# Side-chain preferences of a minibinder against a Serratia leucine-rich repeat variant

The starting design is a 90-residue minibinder that lays its first and fourth helices across a largely helical surface of its target, a leucine-rich repeat variant from Serratia. All structures and binding effects described here are computed, and none has been measured.

Target sequence: MINSAKEFITLRESDNPDDYHRAIHEDIHADVWDDVIDNHPDMKVWIIANKNVPLRILKKLVNDQNKDVRFSIAMKRKLDFDLFDKLASDEDYSVRLCIARNKKVPTEILKKLSNDHEETIREVANQKLGN

Starting design: MKKSFFKLLIKLYKVSDLDLSETVDLLDKLIELFKKNPIIYNPEKIIEKLEKVRELVEEKLSEEYISEKEYKEVIYEVMDVIEEIFEIFQ

In silico complex, binder last:
């Protein structure tokens, strides 16, 4: 279990693959999520990568100003419908494309994306819909 | 190094913004990063998949004509491998 923001940052900045494996797979204490997000903004992409990231943390970050943070959320399989819907309306083309390609994307979100401004997004959505 | 790794993945995920020559160059950089600085255990399977898609892109780069359908298929093959790499790190 990762018990501090300092421990998490140390693991992610290490040159040792064992440390990366810990940072991705170990449980993180409840207070550490909020500490990293609030006090270490450059680590947001990395803490989202942890397999145990709570849905509440993804919802806290879904409106982040950094498109790389939002893109990292869009790659997660554990999104709920509200997160899919929000990210499918993202201003950034790559975030919306990532949602269209997400293996867990709901059919209703694909129908929305089939009317997207960008041709590539419409094509991906229609392919998955069987159109 | 680690920042450059994720920037490279995101750039390759936006492969439709790249020409095929740029795509080959970035795939070569990504393959070398996995070979020189193994940030995961046993990267051989990922390296093999990257090499296969790199060969596909280079094959299409060398062809006199490529249809829009064939081009999109190549792009999606690149995106598939990049998504698999992201899955390792998410």
């Amino acid at each position: 279990m990762i018990n501090s923001a300092k421990e998490f940052i140390t693991l992610r900045e290490s040159d040792n693959p064992d440390d990366y494996h810990r940072a991705i797979h170990e449980d993180i204490h409840a207070d550490v999520w909020d500490d990293v997000i609030d006090n270490h903004p450059d680590m947001k992409v990395w803490i989202i990568a942890n397999k145990n990231v709570p849905l509440r943390i993804l919802k806290k970050l879904v409106n982040d100003q950094n498109k790389d943070v939002r893109f990292s959320i869009a790659m997660k399989r554990k999104l709920d419908f509200d997160l899919f819907d929000k990210l499918a309306s993202d201003e950034d083309y790559s975030v919306r494309l990532c949602i269209a390609r997400n293996k867990k994307v709901p059919t209703e979100i694909l129908k929305k994306l089939s009317n997207d401004h960008e041709e590539t997004i419409r094509e991906v959505a229609n392919q998955k819909l069987g159109n | 190094m680690k920042k450059s790794f994720f920037k490279l993945l995101i750039k390759l995920y936006k492969v439709s913004d790249l020409d095929l020559s740029e795509t080959v160059d970035l795939l070569d950089k990504l393959i070398e990063l996995f070979k020189k600085n193994p940030i995961i255990y046993n990267p051989e399977k990922i390296i093999e998949k990257l090499e296969k898609v790199r060969e596909l892109v280079e094959e299409k780069l060398s062809e006199e004509y490529i249809s829009e359908k064939e081009y999109k298929e190549v792009i999606y093959e690149v995106m598939d491998v990049i998504e698999e790499i992201f899955e390792i790190f998410q």

On binder helix 1, F6 rests on target W46, and I10 on target D68 and F71. On helix 4, F86 covers target F71 and M75, while D80, E83 and E87 pair with target arginines. Residues belong to the binder unless labelled as target, and each mutant is made from and compared with the baseline, the best design so far.

## 1. I39D and M79L

Loop residue I39 lies against target Y20, and M79 in helix 4 against target L97 and R101. The mutant matches the baseline in silico and is set aside. D39 finds no stable partner and L79 keeps only target R101, so the lost packing appears dispensable.

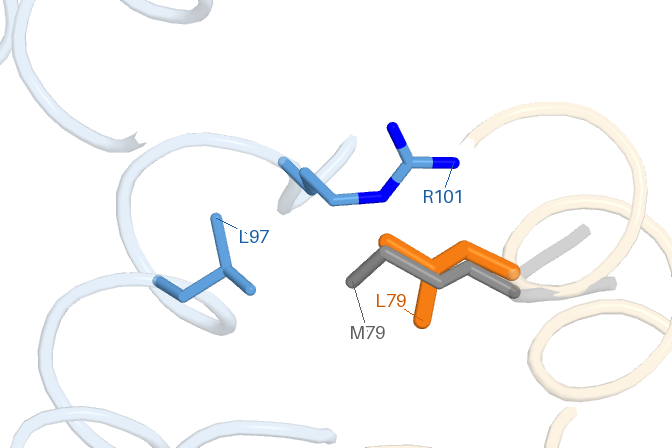
M79L near target L97 and R101, with the old side chain gray, the new one orange and target residues blue. Each close-up shows one of several predicted models, with close polar atoms joined by dashes; the text counts only contacts that most of the models share.

## 2. F6M and I40A

F6 sits on target W46, while loop residue I40 grazes target P17. Performance in silico is about the same, and the baseline stays. A40 loses touch, but M6 reaches target V45 and W46, suggesting that a flexible hydrophobic chain can stand in for the ring.

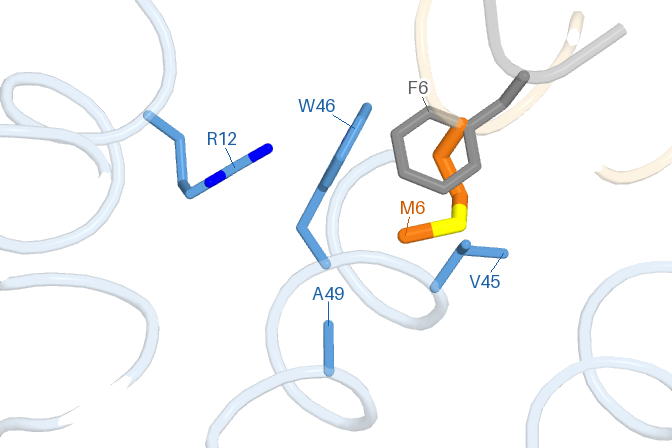
F6M beside target V45 and W46.

## 3. S16V and F86I

Loop residue S16 hydrogen-bonds to target Y93, and F86 spans target F71 and M75. This pair underperforms in silico and is dropped. V16 still touches the tyrosine but has no hydroxyl to bond with, and the smaller I86 misses target F71. Either loss could be responsible.

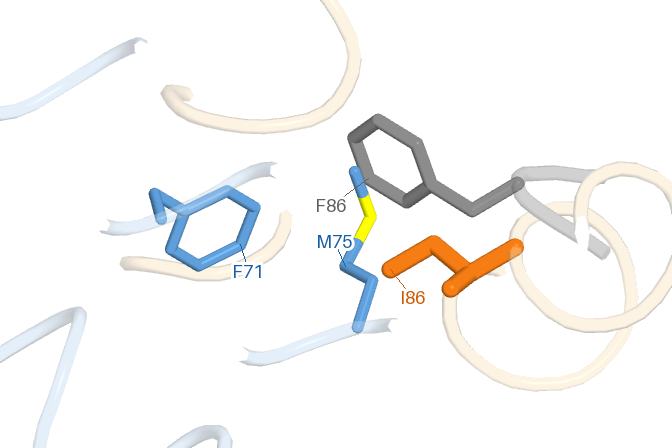
F86I beside target F71 and M75.

## 4. S16E and I40L

These replacements alter S16, the partner of target Y93, and I40, at the edge of target P17. The mutant ties in silico and is not retained. L40 remains peripheral, while E16 hydrogen-bonds to target T120 and D17 takes over target Y93, which may compensate for losing the serine.

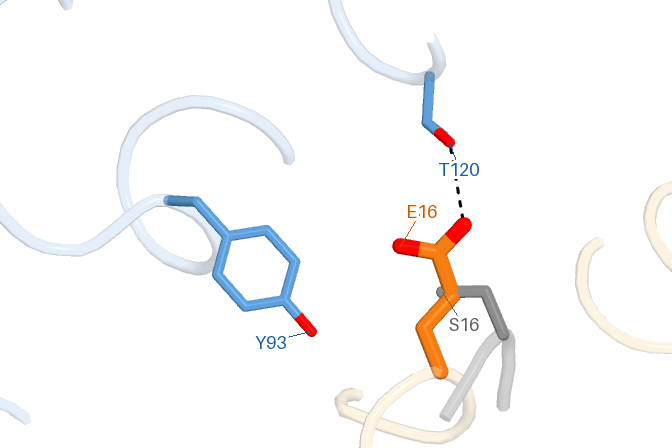
S16E with target Y93 and T120.

## 5. F6Y and P38D

F6 contacts target W46, and loop residue P38 brushes target P17. Little changes in silico, so the baseline holds. Y6 adds packing against target V45 and a hydrogen bond to target S72, and D38 settles on target P17. The new bond may only repay the cost of stripping water from the hydroxyl.

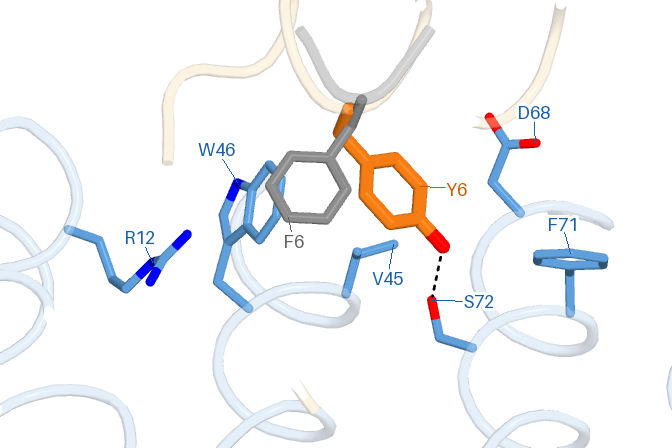
F6Y among target V45, W46 and S72.

## 6. D80E and E83D

Both helix 4 acids form salt bridges with target R101, and E83 also touches target M75. Exchanging their lengths gives a mutant that underperforms in silico and is discarded. D83 keeps its bridge, but E80 has no lasting contact, suggesting that the longer chain misplaces its carboxylate.

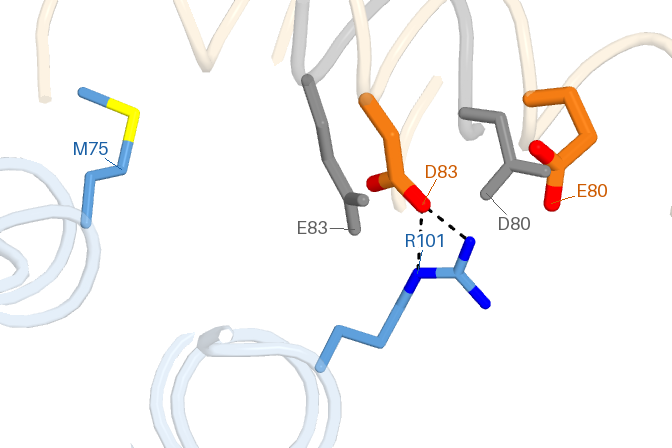
D80E and E83D with target M75 and R101.

## 7. I10R and N37Y

I10 lies on target D68 and F71, whereas loop residue N37 has no regular partner. In silico, the mutant outperforms the baseline by a wide margin, and both replacements carry forward. R10 preserves the packing and adds a salt bridge to target D68, despite lying against the positive target K67. Since Y37 stays off the interface, arginine's combination of a long stem and a charged tip is the likelier cause.

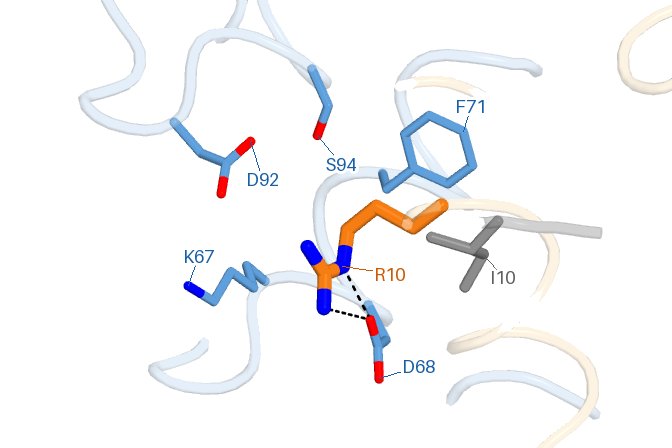
I10R among target K67, D68 and F71.

## 8. R10K and M79R

R10 touches target K67, D68 and F71, and M79 touches target L97 and R101. The mutant underperforms severely in silico and is rejected. K10 bridges to target D68 and D92 but no longer packs against target K67 or D68, while R79 brings positive charge beside target R101. Repulsion, loss of the flat guanidinium group at position 10, or both may be at work.

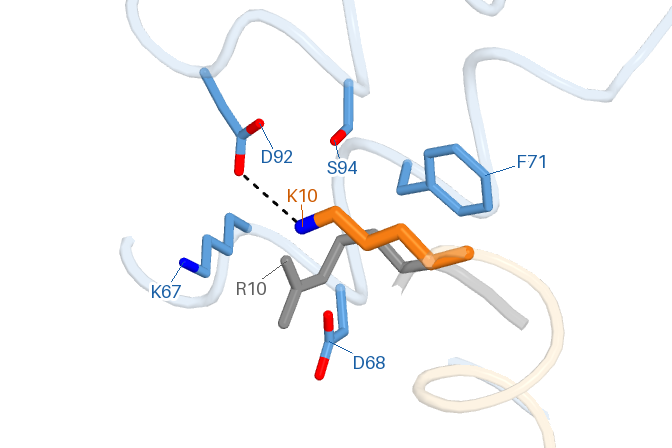
R10K with target D68, F71 and D92.

## 9. R10A and P38D

R10 pairs with target D68, and P38 now rests on target D15, P17 and Y20. A large drop in silico leaves the baseline in place. A10 retains only target F71, and D38 only target P17. Because P38D is tolerated in mutant 5, the missing arginine is the stronger suspect, although the proline has more contacts to lose here.

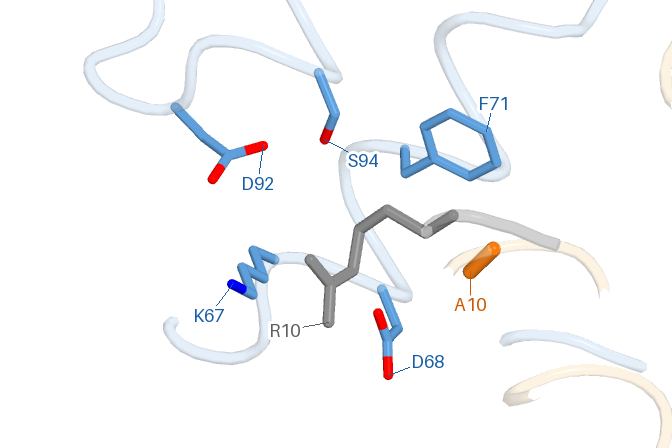
R10A near target D68 and F71.

## 10. R10M and I82Y

R10 engages target D68 and its neighbours, while I82 in helix 4 skims target M75. The combination greatly underperforms in silico and is not kept. No reliable binding arrangement emerges, so contacts cannot explain the result.

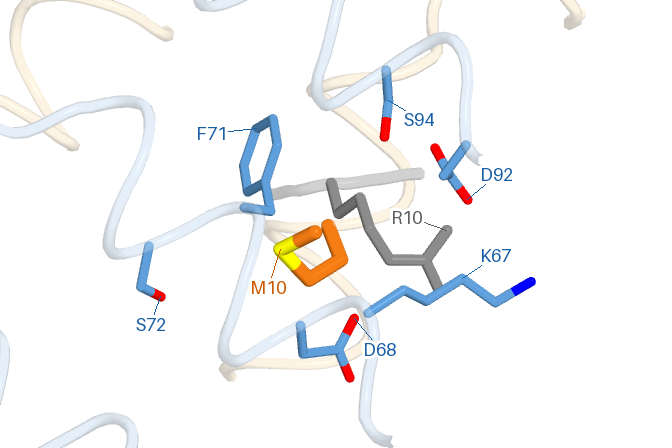
R10M, overlaid on the earlier design's pose, near target D68 and F71.

## 11. R10L and E87F

Both original residues form salt bridges, R10 with target D68 and E87 in helix 4 with target R77. The baseline far outperforms this mutant in silico and remains. L10 lies on target F71 and F87 on target R77, but nonpolar contact apparently cannot replace the charge pairing.

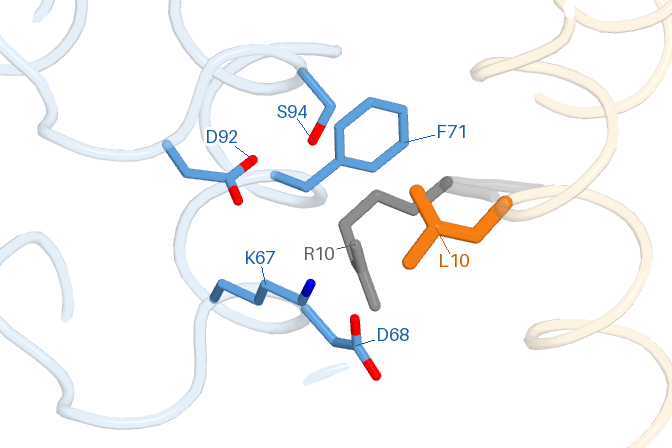
R10L beside target D68 and F71.

## 12. R10I and M79L

R10, bridged to target D68, reverts to isoleucine, and M79, on target L97 and R101, becomes leucine. The mutant underperforms heavily in silico and is dropped. I10 packs without a salt bridge, and L79 loses target L97. Since Y37 is still present and M79L is tolerated in mutant 1, this supports arginine as the source of the earlier gain.

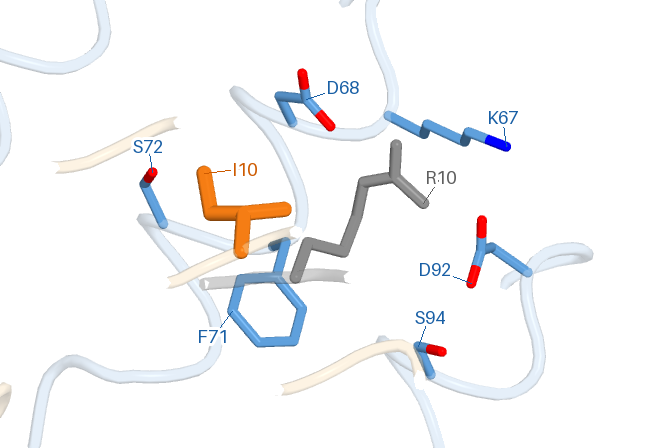
R10I with target K67, D68 and F71.

## 13. Y13L and F89L

Loop residue Y13 nestles among target F71, M75, L97 and C98 and hydrogen-bonds to target R101. F89 in helix 4 touches target I24 and A49, and its backbone bonds to target K76. The leucines underperform in silico and are not adopted. L13 loses target M75 and R101, and L89 shifts to target M75, suggesting that leucine lacks the reach of one or both rings.

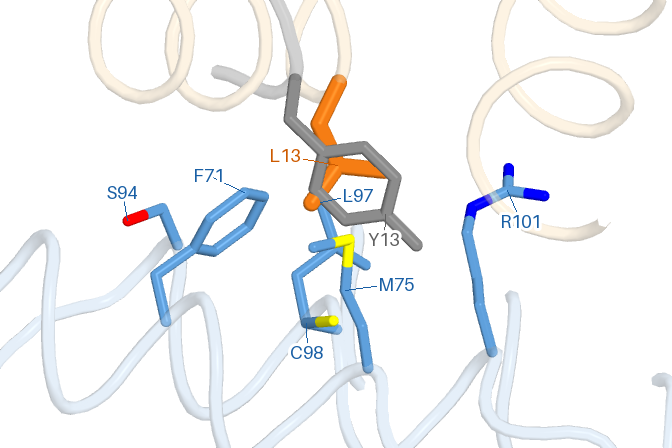
Y13L among target F71, M75, L97, C98 and R101.

## 14. Y76F and E83D

In helix 4, Y76 rests on target V124, while E83 touches target M75 and bridges to target R101. This mutant outperforms in silico and becomes the baseline. F76 covers target T120 and V124, and D83 preserves the bridge. Phenylalanine may better suit that small nonpolar patch, or the shorter acid may sacrifice less flexibility, but the two effects are not separated. The result also points to D80E as the liability in mutant 6.

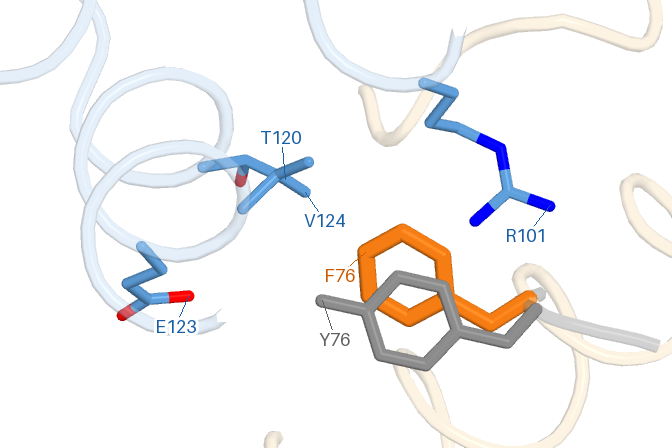
Y76F beside target T120 and V124.

## 15. M79L and Q90N

M79 contacts target L97 and R101, and the terminal Q90 hydrogen-bonds to the backbone of target M75 and R77. The mutant is level in silico, leaving the baseline unchanged. L79 again gives up target L97, while N90 keeps the same bonds, probably because it retains the amide.

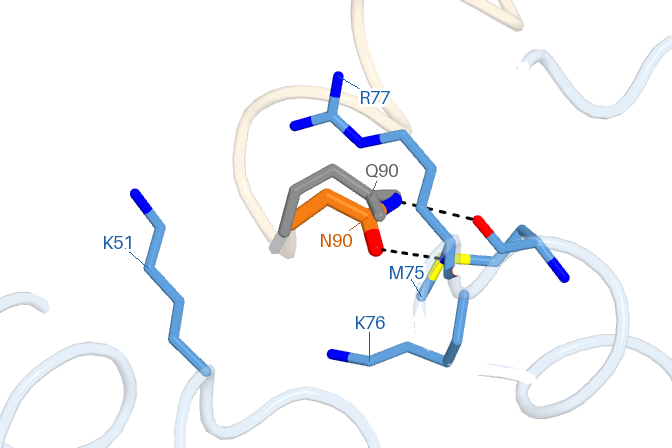
Q90N with target M75, K76 and R77.

## 16. K3R and R10W

In helix 1, K3 pairs with target D42, and R10 now pairs with target D68 and D92. The mutant underperforms sharply in silico and is discarded. R3 keeps its bridge and adds one to target E13, whereas W10 lies on target V45, D68 and F71 with no charge to offer. Bulk at position 10 seems a poor substitute for the lost bridges.

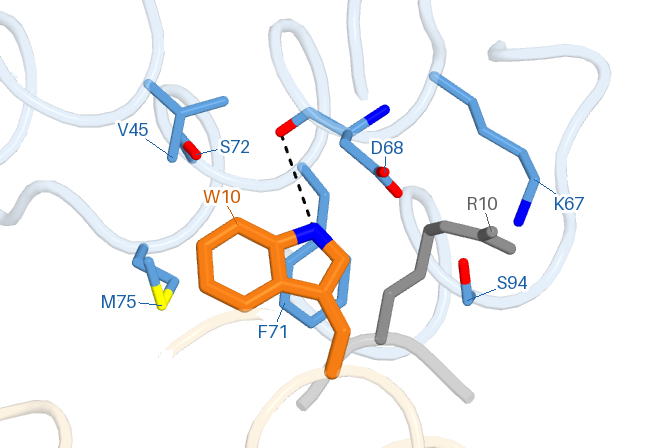
R10W among target V45, D68 and F71.

## 17. I40V and Q90N

I40 has no persistent contact, and Q90 holds the backbone of target M75 and R77. The two designs perform comparably in silico, so the baseline stands. V40 remains unengaged and N90 reproduces the glutamine's contacts, which plausibly explains the tie.

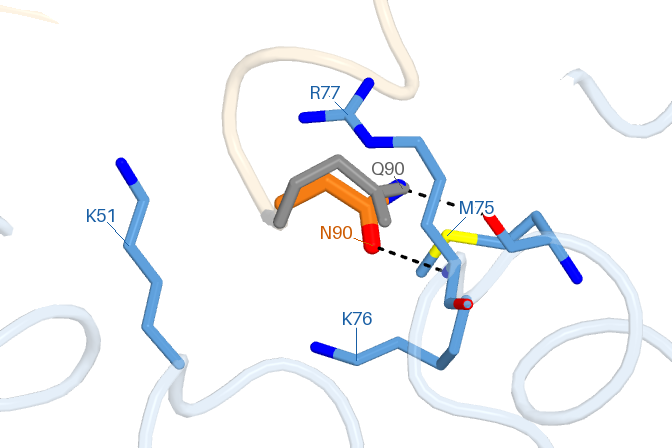
Q90N beside target M75, K76 and R77.

## What the predictions favor

The best design is mutant 14, which carries I10R, N37Y, Y76F and E83D. It far outperforms the starting design in silico, and its interface is predicted with confidence.

Final design: MKKSFFKLLRKLYKVSDLDLSETVDLLDKLIELFKKYPIIYNPEKIIEKLEKVRELVEEKLSEEYISEKEYKEVIFEVMDVIDEIFEIFQ

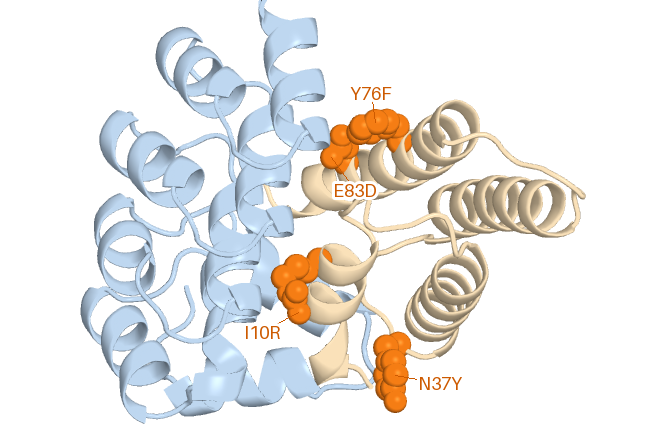
The final complex, with the target pale blue, the binder pale orange and side chains that differ from the start as orange spheres.

Above all, the predictions favor arginine at binder position 10, where it can pack against target F71 while pairing with target D68 and D92. Every mutant that removes it, even for lysine, has much weaker predicted binding, although each also carries a second replacement.

Around this anchor, they favor aromatic residues at 13, 86 and 89 for the hydrophobic surface near target F71 and M75, and phenylalanine at 76 together with aspartate at 83. Target R101 and R77 appear best met by acids, with aspartate at 80 and glutamate at 87. Position 6 accepts phenylalanine, methionine or tyrosine, position 90 accepts either amide, and loop positions 39 and 40 seem to contribute little. The changes the predictions discourage, each seen only in combination, include placing positive charge beside target R101, lengthening D80, making position 16 nonpolar and trading the rings at 13, 86 or 89 for branched aliphatic chains.